# Designing a minibinder against a coil containing protein

The target is a coil containing protein from unclassified Caudoviricetes.

Target sequence: MSVEIIVPNAEQDTKCDKWIDMSCEKKNITLRDLYNVCGQIHQQLQMKEQLPPPMGGGELSDHETLITSWLPAIMQRIKTRAEQGEY

Starting binder: MSLSSLSPEERERLIRFKANILFVLVQLFRMEGELSEEDIRRIASIMRGIIRGFSREEIRRIFEIAAEYYRDDPELAEAYRETLRIMELVLQ

The two are predicted to dock like this:
């Protein structure tokens, strides 16, 4: 099964917003900085995941879930909030 | 672009940026709940890639700055202590 883009929903958006708010508050950083940091992490994880699997199948690790589910959702949410005028 | 061509000021900004990356990485793993020992090992492995090319002294400074971000969060502080311990075994 290929990686699918996460479809936004209210519960997921709420969890992302809480994480974004907490992360910006704890580090006193902007949404732009957080977006850039998340992008760098995403790129690093994707590079590690591009190695061919020796066997097919298996369950997604927490690492794969971060790459395929949470990082894209968080980055899209940050972008949406920035487009609405947040810093 | 190589690390050796950076000015001291540019190098310091990169170190602080890397500290931000380490902090956010641990926070991402915590998004799904409490961190297991297996999660700590995975975090350490990813961090090794992120800090590639830095000296031992610079790596310790990156961790020092990241640890300051979570001085008021005992669970997060513990995760970073374990991660650093694992990293130091590799960095001998």
């Amino acid at each position: 099964m290929s990686v699918e883009i996460i479809v936004p929903n209210a519960e997921q958006d709420t969890k992302c917003d809480k994480w974004i708010d907490m992360s910006c508050e704890k580090k006193n950083i902007t949404l732009r900085d957080l977006y850039n940091v998340c992008g760098q992490i995403h790129q690093q994880l994707q590079m590690k995941e591009q190695l061919p699997p020796p066997m097919g199948g298996g369950e997604l690790s927490d690492h794969e879930t971060l790459i395929t589910s949470w990082l894209p959702a968080i980055m899209q949410r940050i972008k949406t909030r920035a487009e609405q005028g947040e810093y | 672009m190589s690390l050796s061509s950076l000015s001291p000021e540019e190098r310091e900004r990169l170190i602080r940026f890397k500290a931000n990356i380490l902090f956010v990485l641990v926070q991402l793993f915590r998004m799904e709940g409490e961190l297991s020992e297996e999660d700590i090992r995975r975090i350490a492995s990813i961090m090794r890639g992120i800090i590639r090319g830095f000296s031992r002294e610079e790596i310790r400074r990156i961790f020092e700055i990241a640890a300051e971000y979570y001085r008021d969060d005992p669970e997060l502080a513990e995760a970073y202590r374990e991660t650093l311990r694992i990293m130091e075994l590799v960095l001998q």

All structures are computed, and each reported effect rests on a prediction about the interface, not a measurement.

## F17Y/N20I/E32A

Binder Phe17 rests on the target's Val37 and Gln40, while Asn20 hydrogen-bonds to target Lys27 and Glu32 to target Trp70. Is this mutant a predicted downgrade from the start?

No, it is a large upgrade and becomes the working design. Tyr17 keeps Val37, Ile20 meets the target's Ile29 and Val37, and Ala32 fits against its His63 and Trp70. Added nonpolar contact may outweigh the lost hydrogen bonds, though no substitution can be credited alone.

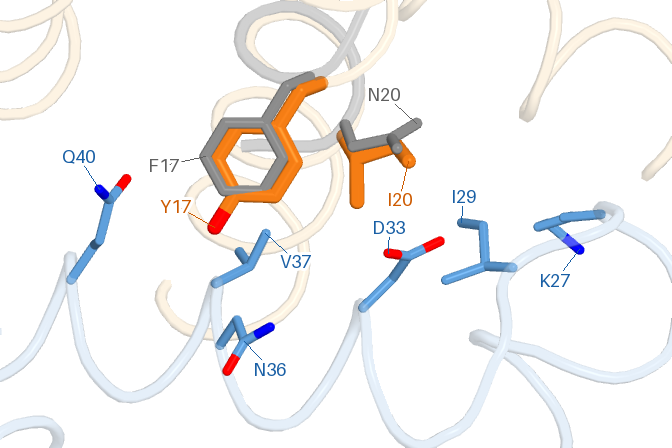
N20I and F17Y near target Lys27, Ile29 and Val37, with old side chains gray, new ones orange and target residues blue. The close-ups each come from a single predicted structure, whose polar contacts are dashed; the text goes by what most predictions agree on, which may be fewer bonds.

## L28Y/D73E

Binder Leu28 nestles among the target's Trp19, Ile41, Ile67 and Leu71; Asp73 has no lasting contact. Does the mutant retain, exceed or fall short of the working design's predicted binding?

It falls far short, and no reliable complex emerges. Tyrosine's ring and hydroxyl may fit poorly in this hydrophobic pocket.

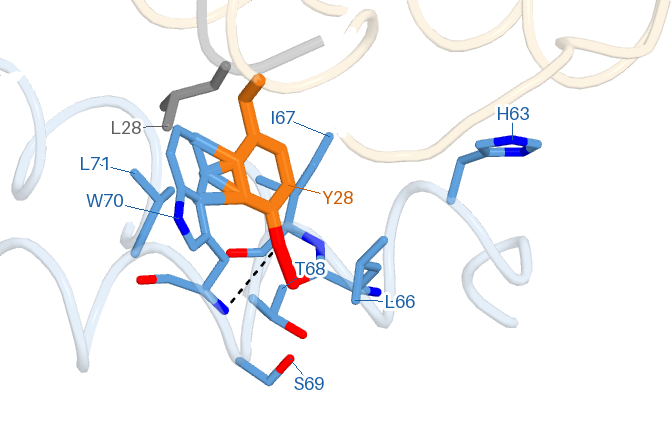
L28Y near target Ile67, Trp70 and Leu71.

## A32R/D39E

Binder Ala32 touches the target's His63 and Trp70, and Asp39 hydrogen-bonds to that histidine. Do these substitutions reduce predicted binding?

Yes, they do. Glu39 keeps the hydrogen bond, while Arg32 trades alanine's contacts for target Leu66 and a salt bridge with target Asp62. An exposed charge pair may not repay the loss of a close fit.

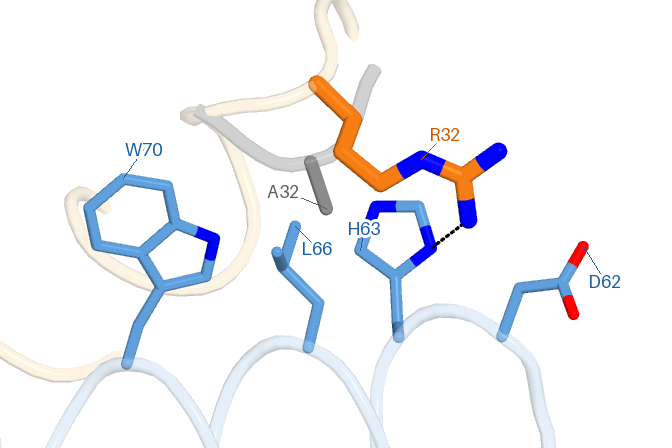
A32R near target Asp62, His63, Leu66 and Trp70.

## I21A/D39S

Binder Ile21 lies against target Val37, and Asp39 bonds to target His63. How does the mutant stack up against the working design in predicted binding?

It is roughly level and is not kept. Ala21 still reaches Val37 and Ser39 still hydrogen-bonds to His63, which may explain why smaller side chains suffice.

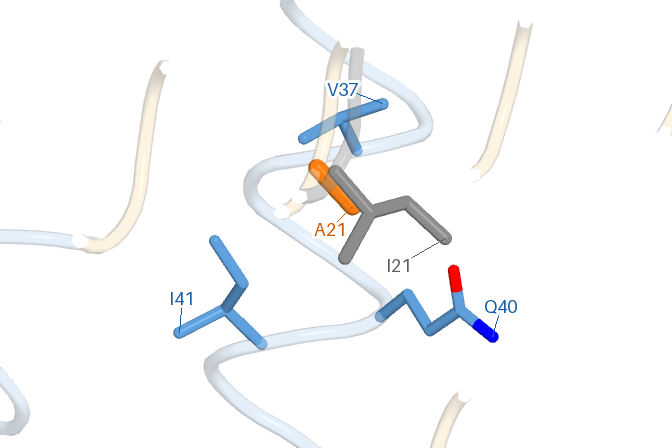
I21A near target Val37, Gln40 and Ile41.

## L25V/L28Y/S45V

Binder Leu25 leans on target Ile41, Leu28 fills the neighboring pocket, and Ser45 grazes target Lys48. How would these substitutions change predicted engagement?

They weaken it greatly, leaving the binder's placement uncertain. Tyr28, shared with an earlier losing mutant, is the likeliest cause, though shortening Leu25 could contribute.

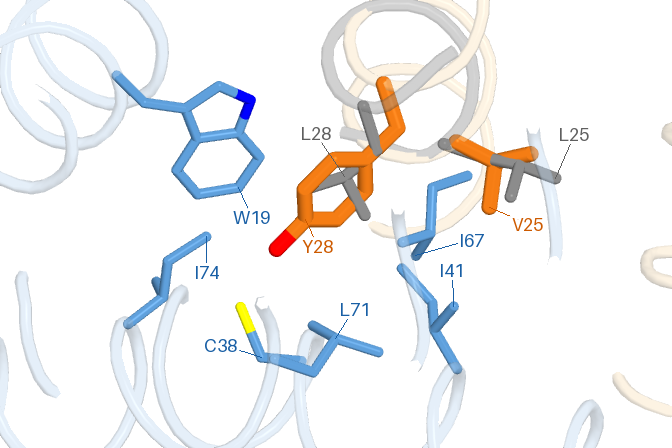
L28Y and L25V near target Trp19, Ile41, Ile67 and Leu71.

## F23H/V24I/L28N

Binder Phe23 covers the target's Ser23, Lys27 and Ile29. Val24 touches its Trp19, Leu34, Val37 and Ile41, beside the Leu28 pocket. Should this mutant be considered a predicted downgrade?

Yes, a large one, without a dependable binding arrangement. Histidine and asparagine bring polar groups to largely nonpolar contacts, and Ile24 may add crowding.

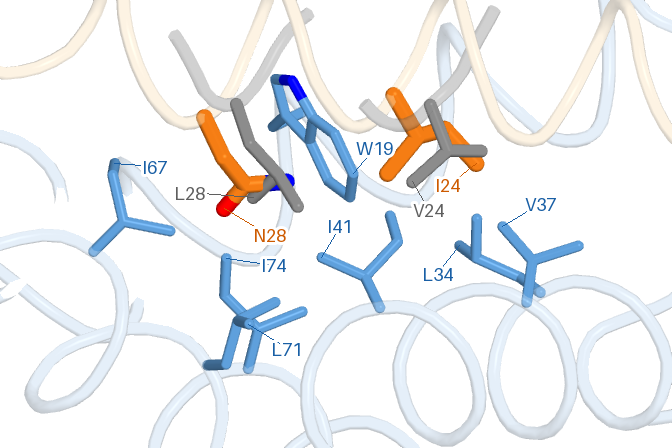
V24I and L28N near target Trp19, Val37, Ile41 and Ile67.

## I21K/E38F

Binder Ile21 contacts target Val37, while Glu38 only brushes target Ser61. Does predicted binding hold, rise or fall?

It holds, and the working design stays. Lys21 lies along the target's Val37, Gln40 and Ile41 and hydrogen-bonds to Gln40; Phe38 rests on Ser61. Lysine's carbon chain probably stands in for isoleucine, and the extra contacts bring no clear gain.

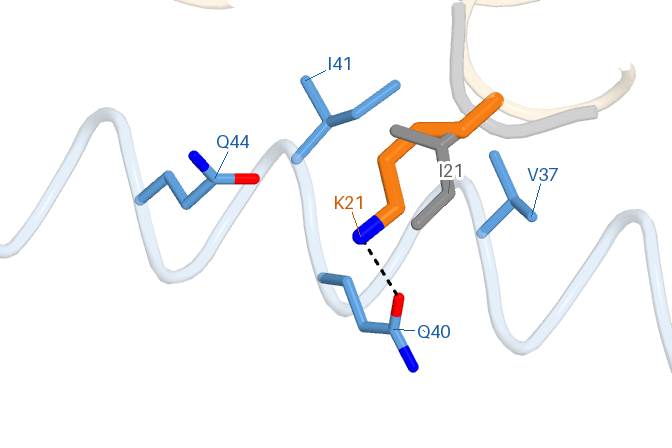
I21K near target Val37, Gln40 and Ile41.

## L28R/Y69V

Binder Leu28 occupies the pocket lined by target Ile41, Ile67 and Leu71, and Tyr69 lies against target Lys27 and Ile29. Does this pair reduce predicted binding?

Yes, sharply, and the model cannot place the binder with confidence. Burying arginine's charge would be costly, and valine may be too short to replace Tyr69.

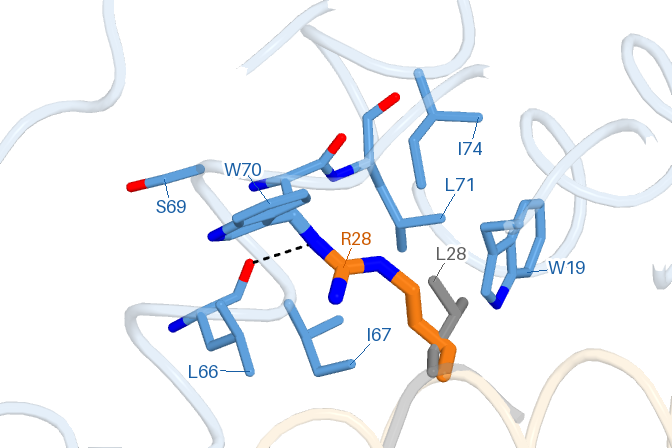
L28R near target Trp19, Ile67 and Leu71.

## L14R/L76E

Binder Leu14, in the first helix, and Leu76, in a loop, make no consistent contact with the target. How does this mutant compare in predicted binding?

It comes out ahead and becomes the working design. Glu76 forms a salt bridge with target Lys27, and binder Gln27 gains a hydrogen bond to target Trp19. Arg14 makes no lasting contact, so the charge pair is a plausible cause, though it is not tested alone.

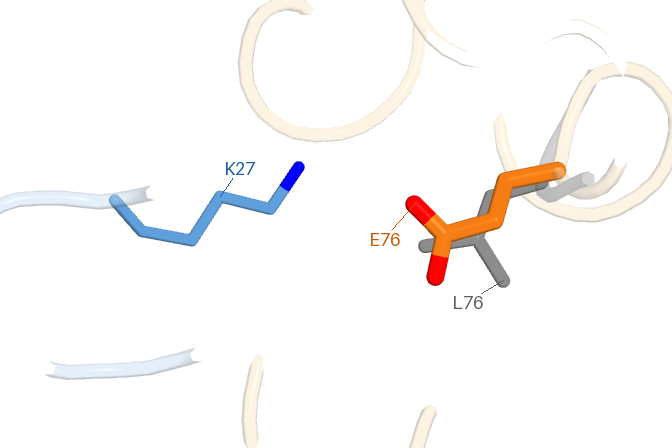
L76E near target Lys27.

## L28A/A32S

Binder Leu28 now touches the target's Ile41, Ile67 and Leu71, and Ala32 its His63 and Trp70. What do these substitutions do to predicted engagement?

They weaken it greatly. Ala28 reaches only Ile67, and Ser32 hydrogen-bonds to His63 but leaves Trp70. That bond probably cannot make up for an underfilled pocket.

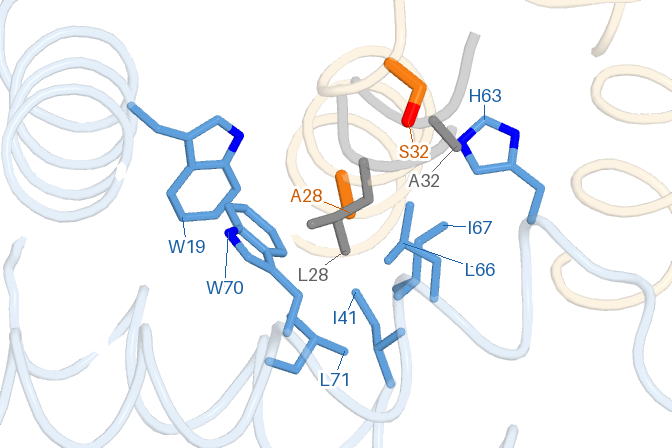
L28A and A32S near target Ile41, His63, Ile67 and Trp70.

## Q27L/M31Y

Binder Gln27 hydrogen-bonds to target Trp19, and Met31 lies against both that ring and target Trp70. Is this mutant a predicted step down?

Yes, a steep one, with no trustworthy model of the complex. Leucine cannot make the hydrogen bond, and a rigid tyrosine may not fit where methionine bends around the tryptophans.

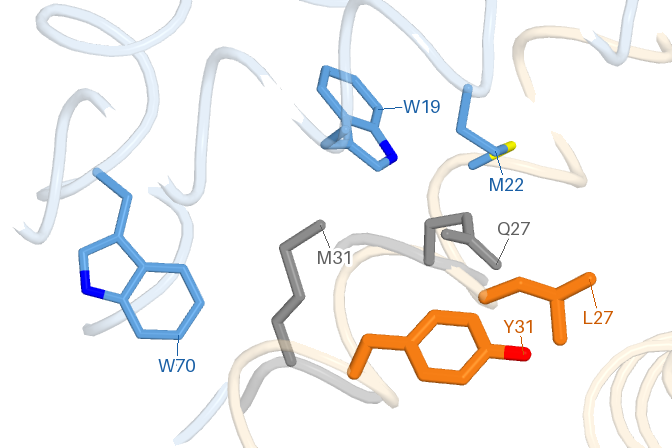
M31Y and Q27L laid onto the earlier design's pose, near target Trp19, Met22 and Trp70.

## K18I/Q27N

Binder Lys18 skims target Gln40, and Gln27 bonds to target Trp19. Does the mutant match, exceed or fall short of the working design's predicted binding?

It roughly matches it and is not adopted. Ile18 has no lasting contact, while Asn27 touches Trp19 without the hydrogen bond, suggesting that the bond is dispensable.

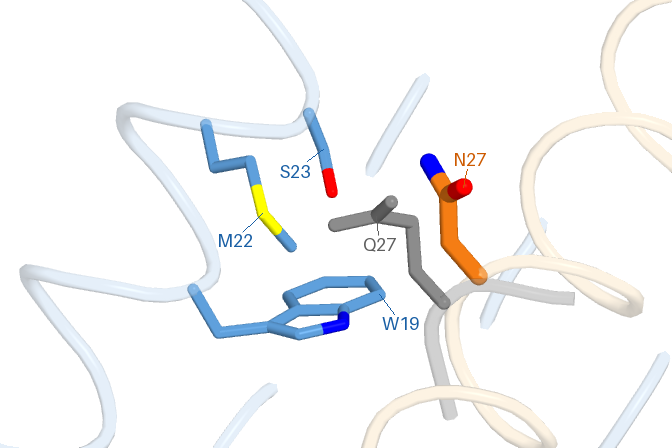
Q27N near target Trp19, Met22 and Ser23.

## Y17F/I20N

Binder Tyr17 and Ile20 both touch the target's Asp33 and Val37, and Ile20 also meets its Ile29. Does restoring the starting residues reduce predicted binding?

Yes, it does. Phe17 shifts toward the target's Asn36 and Gln40, and Asn20 keeps only Ile29. The Tyr17 and Ile20 pair therefore appears to help, perhaps by covering this patch better.

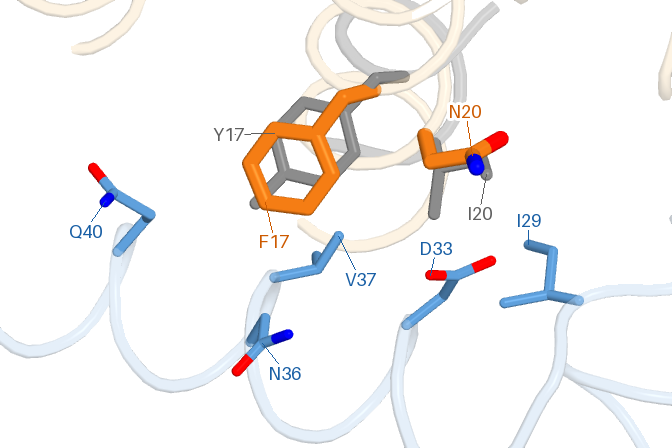
Y17F and I20N near target Ile29, Asp33, Val37 and Gln40.

## Y17W/L25F/L28I

Binder Tyr17 sits on target Asp33 and Val37, Leu25 on target Ile41, and Leu28 in its pocket. Where does this mutant stand on predicted binding?

It lands far behind the working design. Trp17 and Phe25 keep the old contacts, but Ile28 touches the target's Trp19 and Ile67 while losing Ile41 and Leu71. Isoleucine is as large as leucine, so shape may matter here, although the bulkier rings could share the blame.

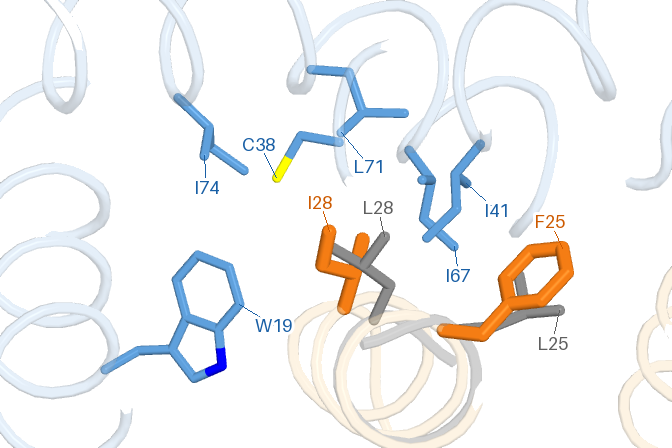
L28I and L25F near target Trp19, Ile41, Ile67 and Leu71.

## L28N/M31L/I50M

Binder Leu28 fills the pocket, Met31 spans the target's Trp19 and Trp70, and Ile50 meets its Gln40 and Gln44. How would the mutant alter predicted engagement?

It weakens it. Asn28 keeps only target Ile67, Leu31 loses Trp19, and Met50 moves to target Ile41 and Gln44. Thinner hydrophobic contact is a likely reason, and binder Glu76 also loses its salt bridge.

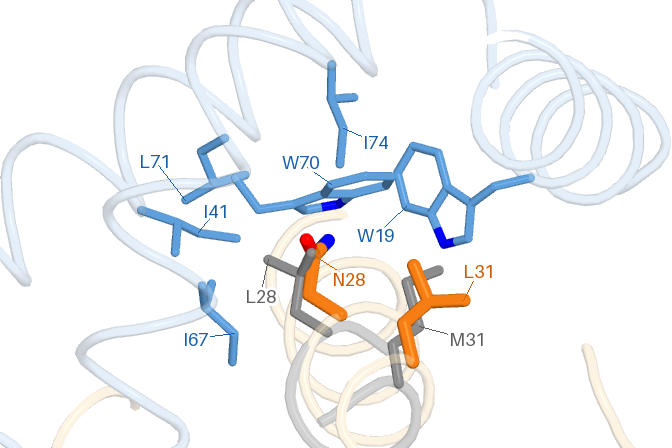
L28N and M31L near target Trp19, Ile67 and Trp70.

## L28F/F29W/E34F

Next to binder Leu28 and its pocket, Phe29 lies on the target's His63, Glu64 and Ile67, and Glu34 glances off that histidine. Does this mutant count as a predicted downgrade?

Yes, it does. Phe28 loses target Ile41 but reaches Trp19, Cys38 and Ile74. Trp29 keeps its partners, and Phe34 finds no lasting one. Neighboring binder contacts disappear, so the larger rings may push the helix out of place.

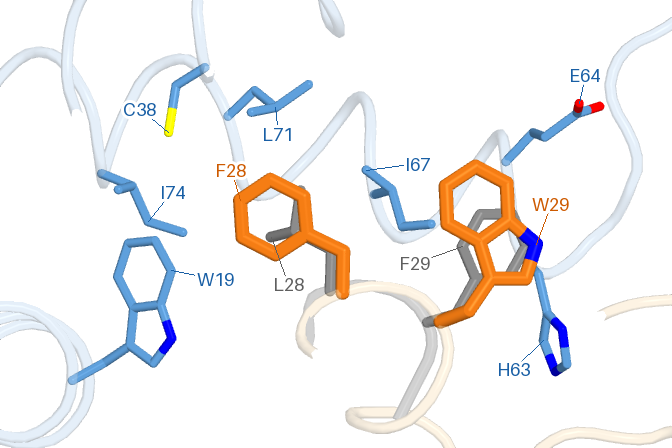
L28F and F29W near target Trp19, Cys38, His63 and Ile67.

## V24F/F29Q

Binder Val24 sits among the target's Trp19, Val37 and Ile41, and Phe29 covers its His63, Glu64 and Ile67. Is predicted binding retained, raised or lowered?

It is greatly lowered, and no convincing complex forms. Phenylalanine may overfill valine's space, while glutamine gives up a broad nonpolar face.

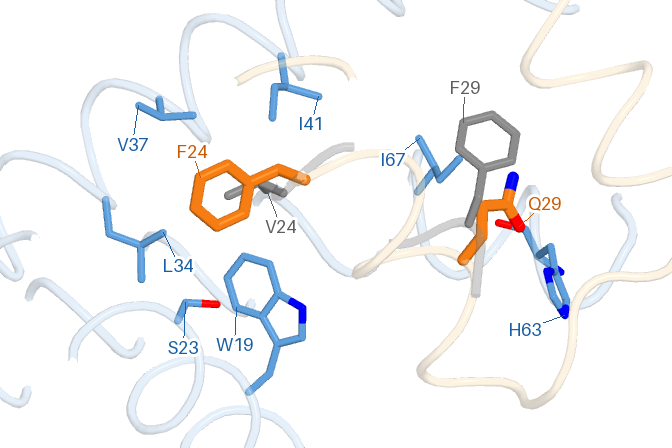
V24F and F29Q near target Trp19, Val37, His63 and Ile67.

## What the target asks of a binder

The best design combines F17Y/N20I/E32A with L14R/L76E. It is predicted to bind far better than the start, with a confidently modelled interface.

Final binder: MSLSSLSPEERERRIRYKAIILFVLVQLFRMAGELSEEDIRRIASIMRGIIRGFSREEIRRIFEIAAEYYRDDPEEAEAYRETLRIMELVLQ

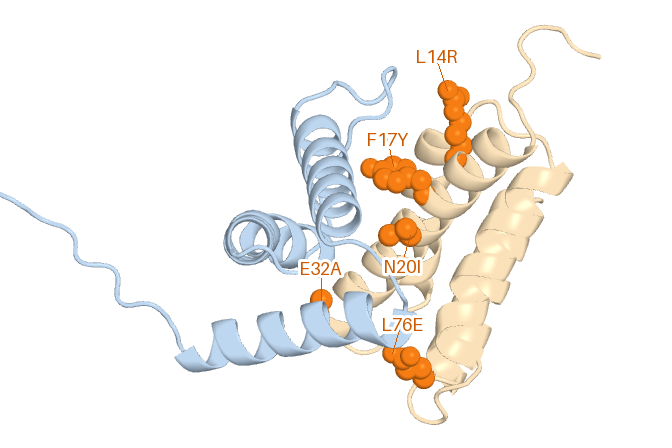
The final complex, with the target pale blue, the binder pale orange and side chains that differ from the start as orange spheres.

The predictions favor a closely fitted hydrophobic face on the binder's first helix. Leu28 has the strongest support, against the target's Ile41, Ile67 and Leu71: every mutant replacing it loses, though each carries other substitutions too. Around it, they favor a small Val24, nonpolar Leu25 and Phe29, a flexible Met31 against the target's tryptophans, and a compact Ala32.

Further along, they favor aromatic Tyr17 with aliphatic Ile20 over the target's Ile29, Asp33 and Val37. Binder Phe23 and Tyr69 cover target Lys27, which an acidic Glu76 can pair with. Binder positions 18, 21, 27, 38 and 39 tolerate some change without clear gain.

The predictions argue against charged, polar, smaller or reshaped side chains at binder position 28, against crowding its neighbors with larger rings, and against giving up close nonpolar contact for a new hydrogen bond or salt bridge.